User: The target is a bacterial acetyltransferase.

Target sequence: MAAPLASRMREALRNVVVAIRRHYLIRVWKMDIGEGTVISLSAKLDKTNPQGIHIGKYTVVTFGAAILTHDYVNNRDGDVRIGDNCFVGAHSIILPGVTIGDSCIVAAASVVARDVPAGSLVTGNPARVVEANVKTTHYGVRSSRAT

Starting binder: MTFEEFKQKVKATGDPKMEQGFEIFRALIENPDEIDFDDFADQMDKLSGGNALEMIQRMLKVLEAPN

A model of the two together, with the target as the first chain:
């Protein structure tokens, strides 16, 4: 069997696995995950306070990203809220208690320690807003670049 | 549906390969940093005789089936 056929079959397999996992995140772990949102298999969603995870519609949480809803240092829960049409970059970390508004882009490897206003691009550790008034469509794709 | 409920529905198919496939699938979902997706797919292909996608689609049908 040629590599392209095997690659397409593995992509189809991945899509089904992701769909089943999303079902378990919602129904078993009681995470609040909106319509159309895609969560990478390798994303780490906090299982200490899973009901504290709130993600809107058509957001993507990419590989290696971590969403933390329990503060072990202070032994307290902190719910995380992420809006619609966001891109949560690879290996980024969303700390407990953070609210991220709609249409936000979290750059890869960022550590988000504070709330992020809607329409923001954030980067760094600790993450800072480096662009405001960002407009996105599904999965955090910039819509203002369509000319 | 819990993983235990899903496991029981898979056992009810009477197909030992489906039960083994479920355990491989569960391991991936519970340990995504420790199990590479390509390794999971290889294990499923070995178990299913090259029909990993069909086996996982059967699991999805079992999950979606009415009780």
């Amino acid at each position: 069997m040629a590599a392209p056929l095997a690659s397409r079959m593995r992509e189809a397999l991945r899509n089904v696995v992701v769909a089943i996992r999303r079902h378990y995140l919602i129904r078993v772990w009681k995470m609040d995950i909106g319509e159309g949102t895609v969560i990478s298999l390798s994303a780490k969603l906090d299982k200490t306070n899973p009901q504290g995870i709130h993600i809107g519609k058509y957001t993507v949480v990419t590989f290696g990203a971590a969403i933390l809803t329990h503060d072990y240092v202070n032994n307290r829960d902190g719910d995380v809220r992420i809006g619609d049409n966001c891109f949560v970059g690879a290996h980024s970390i969303i700390l407990p208690g953070v609210t991220i508004g709609d249409s936000c882009i979290v750059a890869a490897a960022s550590v988000v320690a504070r709330d992020v206003p809607a329409g923001s691009l954030v980067t760094g550790n600790p993450a800072r807003v480096v662009e405001a008034n960002v407009k996105t469509t599904h999965y955090g794709v910039r819509s203002s670049r369509a000319t | 549906m819990t993983f235990e409920e899903f496991k029981q529905k898979v056992k009810a198919t009477g197909d030992p390969k489906m039960e083994q496939g479920f355990e491989i699938f569960r391991a991936l979902i519970e340990n995504p940093d420790e199990i590479d997706f390509d390794d999971f797919a290889d294990q499923m292909d070995k178990l299913s005789g090259g029909n990993a996608l069909e086996m996982i689609q059967r699991m999805l049908k079992v999950l979606e089936a009415p009780n």

All structures and binding outcomes here are computed predictions, not measurements.

What does the binder mutation F37S do?

Expert: It is predicted to weaken binding greatly. F37, in the binder's third helix, rests against target L13, R14 and L41. The model cannot place the mutant reliably, so its contacts are unknown, but a small, polar serine probably cannot cover the nonpolar surface that the ring does.

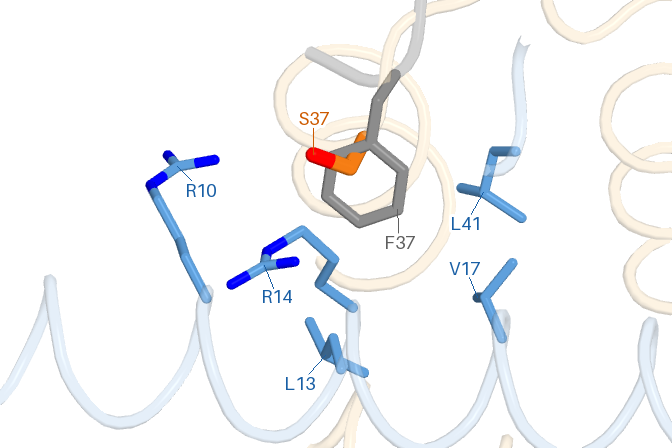
F37S is shown near target L13, R14 and L41, with the old side chain gray, the new one orange and target residues blue. The close-ups each come from a single predicted structure, whose polar contacts are dashed; the text follows the consensus of the predictions, so the two can differ.

User: What about D38S, next door?

Expert: This candidate is less likely to bind, by the model. Binder D38 makes a salt bridge and a backbone hydrogen bond with target R10. No dependable pose emerges with serine, though losing the negative charge beside that arginine is a plausible cost.

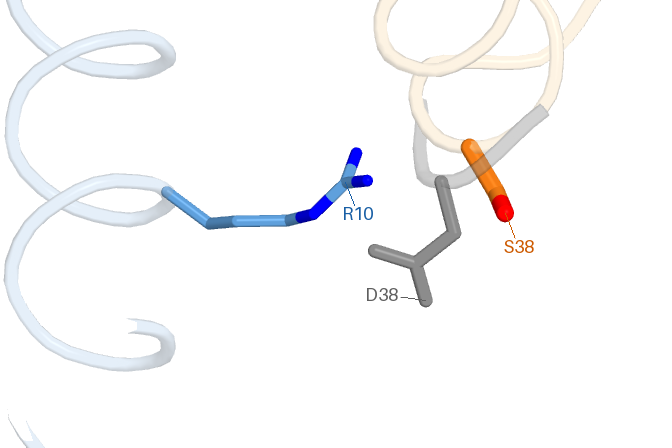
D38S is shown with target R10.

User: And A52V together with L60I?

Expert: The pair is predicted to weaken binding. In the binder's fourth helix, A52 touches target L13 and L60 touches target I20. Both replacements branch close to the backbone, which may suit a helix less well. The mutant's placement is uncertain, however, and this candidate cannot separate the two effects.

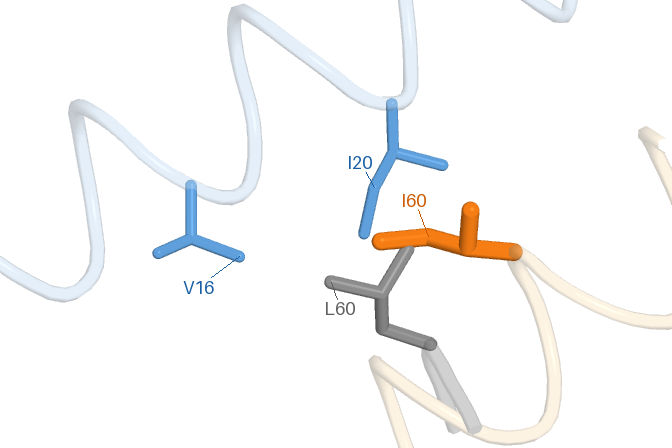
L60I is shown with target V16 and I20.

User: How does F25Y with L60F fare?

Expert: The model rates it less likely to bind. Binder F25, in the second helix, shares target I20 with binder L60. An added hydroxyl and a bulkier ring might crowd that nonpolar spot, but there is no trustworthy pose to check, and either mutation could be responsible.

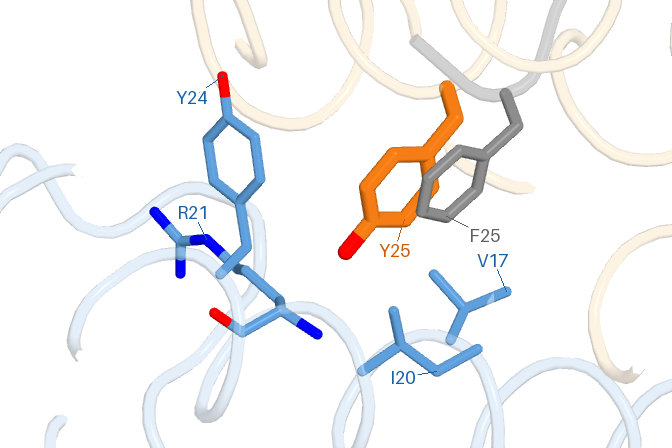
F25Y is shown with target V17, I20, R21 and Y24.

User: What happens with D38Y?

Expert: Binding is predicted to weaken. The model leaves tyrosine's contacts unresolved, but like serine it cannot replace the salt bridge to target R10. With both a small and a large neutral residue falling short, charge looks like the relevant property.

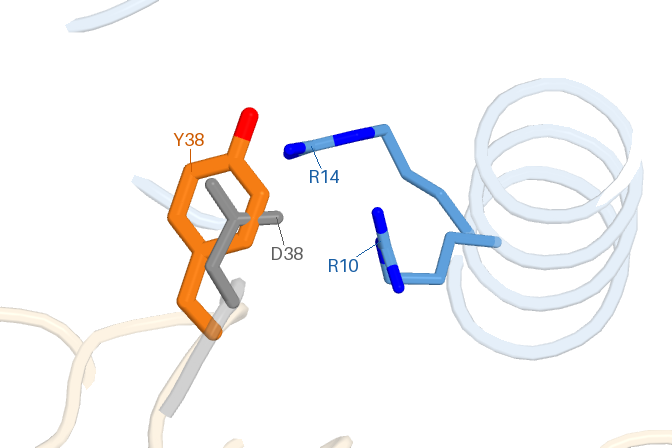
D38Y is shown with target R10 and R14.

User: Suppose D38Y is combined with A52V?

Expert: That candidate is far less likely to bind, by the model. It replaces binder residues that touch target R10 and L13 and yields no reliable complex. The drop exceeds that of D38Y alone, suggesting that valine adds a cost here, perhaps because space beside target L13 is tight.

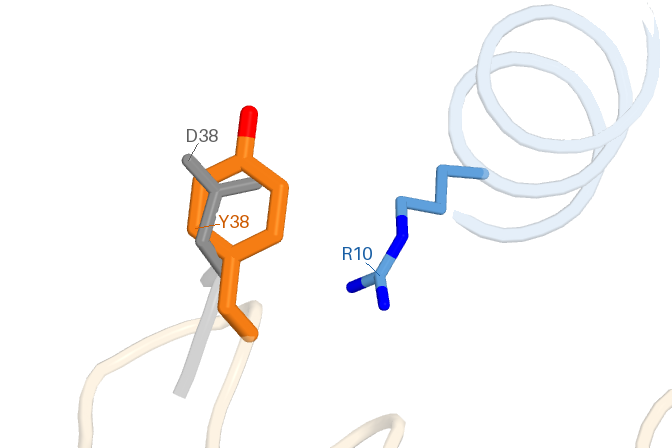
D38Y is shown beside target R10.

User: How about F37A?

Expert: The mutation is predicted to weaken binding sharply, so the starting binder remains the current lead. Alanine's position against the target is uncertain, but a methyl group is unlikely to span target L13, R14 and L41 as phenylalanine does. Since alanine is nonpolar, the earlier loss with serine probably reflects the missing ring as well as any effect of polarity.

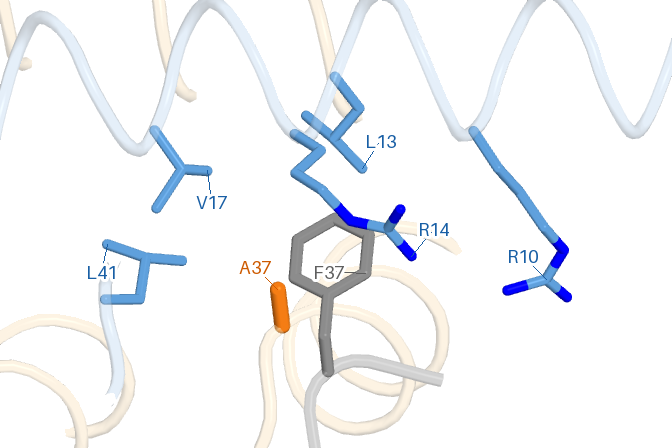
F37A is shown with target L13, R14 and L41.

User: What do F6M and R26M do together?

Expert: They are predicted to strengthen binding, and both carry forward in the current lead. In the binder's first helix, F6 touches target Y24, whereas M6 reaches target V28 as well. In the second helix, binder R26 has no stable target partner, while M26 lies against Y24. Binder F3 loses its contact with Y24, and binder L63 stops packing against target H23. Flexible, nonpolar methionines may fit better around the tyrosine ring, although neither mutation can be credited alone.

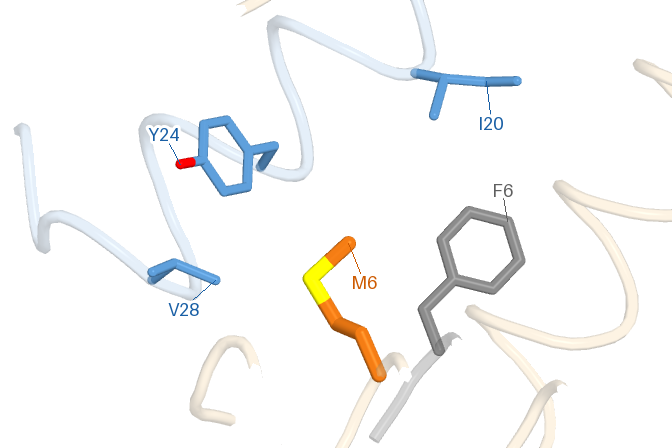
F6M is shown with target I20, Y24 and V28.

User: On that background, what does F37I do?

Expert: It makes the binder far less likely to bind, by the model. In the current lead, F37 touches target L13, R14, V17 and L41, while the isoleucine mutant has no dependable placement. Even a sizeable nonpolar substitute falls short, which suggests that the reach or flat shape of the ring matters.

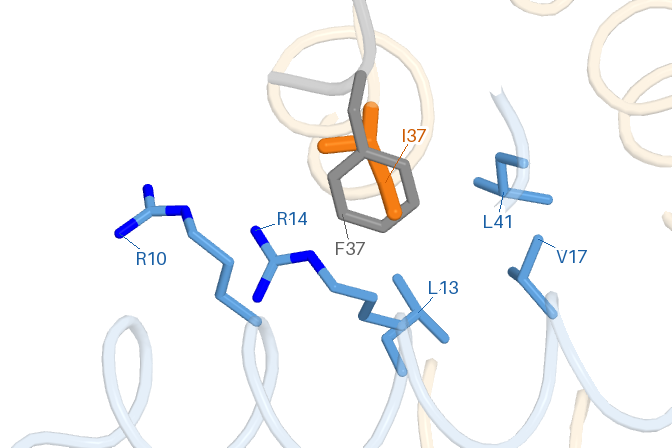
F37I is shown with target L13, R14, V17 and L41.

User: And I56A?

Expert: This mutation is predicted to strengthen binding greatly, and it joins F6M and R26M in the current lead. In the binder's fourth helix, I56 touches target L13 and V16, whereas A56 keeps only V16. Elsewhere, binder I29 gains target I20 and binder L60 gains target A19, while binder F37 gives up target V17 and binder Q57 gives up target V16.

One reading is that isoleucine is too bulky here, and that alanine lets the surrounding helices settle better against the target. Alanine also favors helix formation, which may contribute.

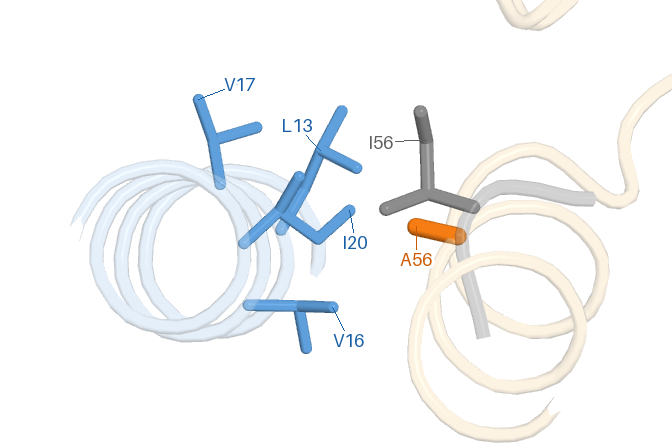
I56A is shown with target L13, V16, V17 and I20.

User: What is the effect of I29Y?

Expert: Binding is predicted to weaken greatly. I29, in the binder's second helix, nestles among target V17, I20, R21 and Y24. Tyrosine keeps those partners, adds target L41 and forms hydrogen bonds to the backbone of V17 and R21. However, binder M6 trades target Y24 and V28 for R27, and binder E30 loses its hydrogen bond to Y24. The larger side chain may displace the binder enough to outweigh its local gains.

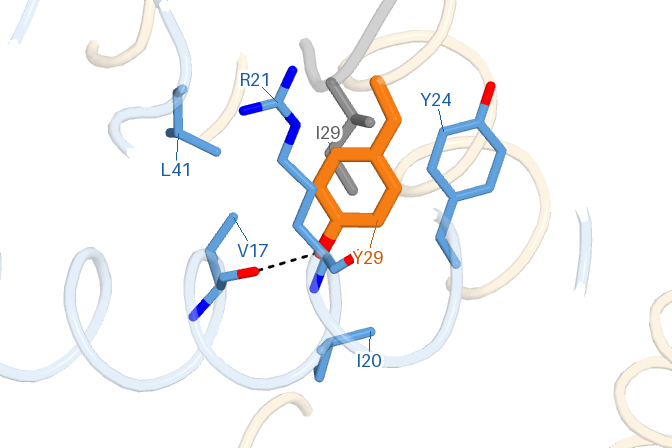
I29Y is shown with target V17, I20, R21, Y24 and L41.

User: How does F37G with E64S turn out?

Expert: By the model, this candidate is less likely to bind than the current lead. Binder F37 touches target L13 and R14, and glycine holds no lasting contact. In the fourth helix, binder S64 touches target H23 just as E64 does. Binder K9 also comes near target R27, a possible repulsion between positive charges.

Losing the ring is the likelier cause, though the mutations are not separated. The contacts do not explain why the drop is milder than with the other replacements of F37.

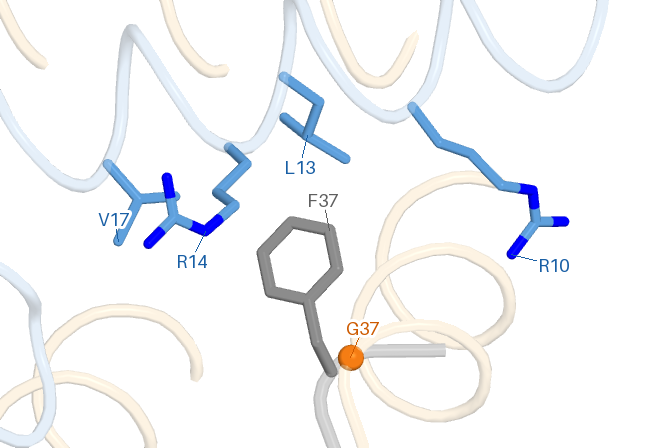
F37G is shown with target R10, L13, R14 and V17.

User: What about M26N?

Expert: It is predicted to weaken binding by a wide margin. Binder M26 lies against target Y24, and asparagine keeps that contact while adding a hydrogen bond. Meanwhile, binder E30 loses both its hydrogen bond and its packing with Y24. The short amide may compete with E30 and cover the ring less well than methionine, so a new hydrogen bond need not be a net gain.

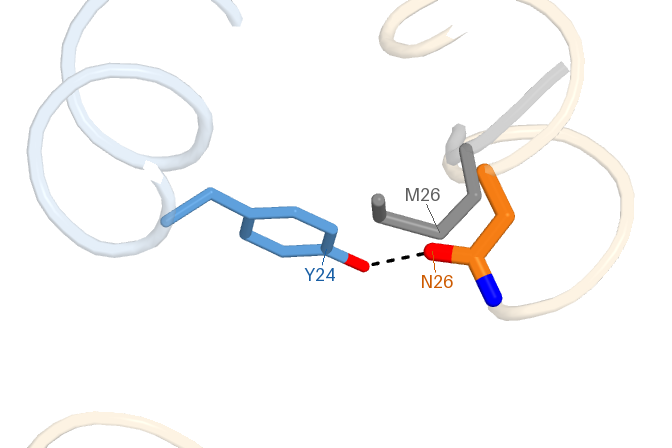
M26N is shown with target Y24.

User: And M6F together with E30L?

Expert: The model finds this pair less likely to bind. Binder F6 retains the contacts of M6 with target Y24 and V28 and adds H23. In the second helix, binder L30 still touches Y24 but lacks the hydrogen bond that E30 makes to it, as well as the salt bridge to target K47. Binder F3 gains contact with Y24 as binder I29 loses it. The missing polar interactions are a plausible cause, but a cost from M6F cannot be excluded.

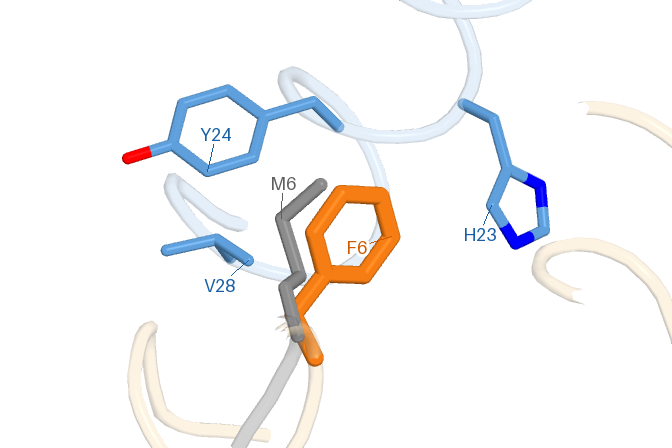
M6F is shown with target H23, Y24 and V28.

User: What happens with I29M?

Expert: The candidate is far less likely to bind, by the model. Methionine keeps isoleucine's contacts with target I20, R21 and Y24 but loses V17. Binder F37 picks up V17, and binder F40 loses target L13. Taken with I29Y, this suggests that the site prefers compact, branched isoleucine to longer side chains.

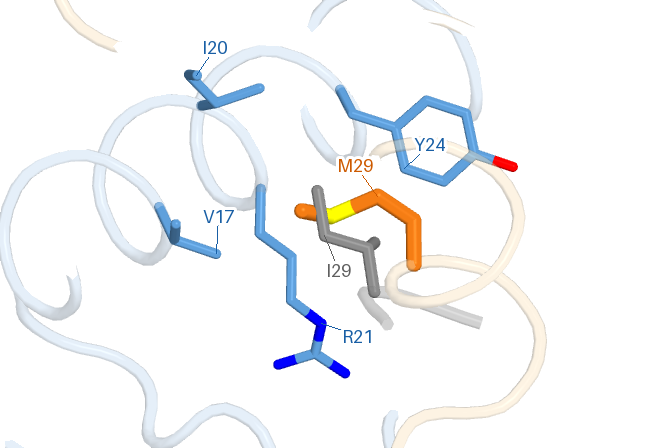
I29M is shown with target V17, I20, R21 and Y24.

User: How do L28Y and D42Q fare together?

Expert: They are predicted to weaken binding. In the binder's second helix, L28 only grazes target V17 and L41, whereas Y28 rests against both. In the third helix, binder D42 forms a salt bridge with target R10, and Q42 has no consistent partner. Binder A41 also loses R10, and binder F40 loses target L13. A looser third helix may outweigh the added packing, although either mutation could contribute.

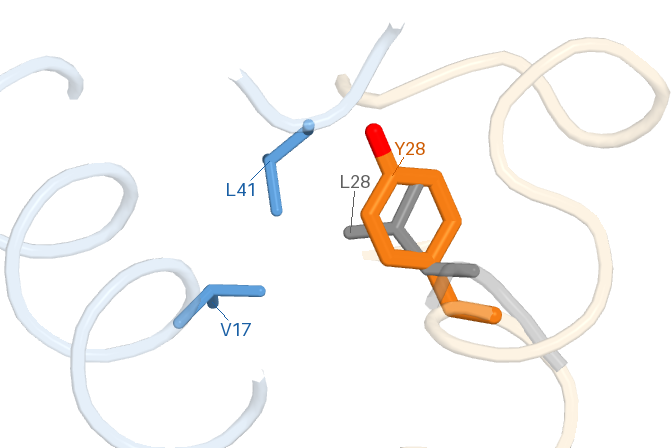
L28Y is shown with target V17 and L41.

User: Which candidate ranks best overall?

Expert: It is the one carrying F6M, R26M and I56A, which is far more likely to bind than the starting binder, by the model. Its interface is predicted with confidence.

Final binder: MTFEEMKQKVKATGDPKMEQGFEIFMALIENPDEIDFDDFADQMDKLSGGNALEMAQRMLKVLEAPN

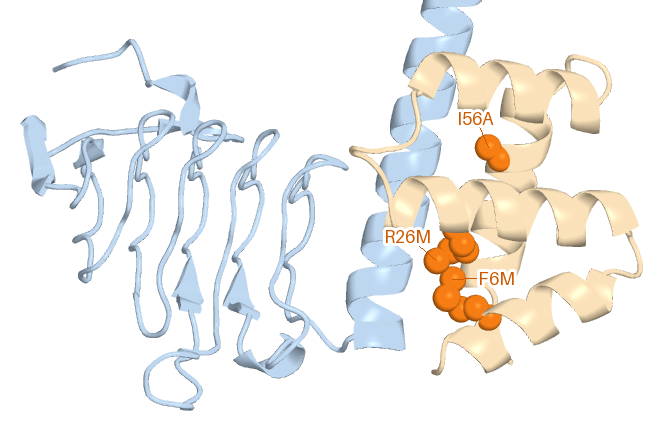
The final complex is shown with the target pale blue, the binder pale orange and the side chains from F6M, R26M and I56A as orange spheres.

User: What does this target want from a binder?

Expert: The predictions favor closely fitted nonpolar side chains along the target's helical strip of L13, V16, V17 and I20. On the binder, that means a phenylalanine ring at 37, a compact isoleucine at 29 and a small alanine at 56, with F25, F40 and L60 completing the surface. Around target Y24, they favor binder methionines at 6 and 26, with the clearer evidence for 26.

At the edges, they favor acidic binder residues facing basic target ones: D38 and D42 toward R10, and E30 toward K47. Of these, only D38 is mutated alone. Binder D33 also pairs with target K44 but is never varied.

They argue against replacing the ring at binder position 37, lengthening the side chain at 29, keeping isoleucine's bulk at 56, putting a short polar residue at 26 or removing negative charge beside target R10. An added contact appears to be a poor trade when it disturbs those around it.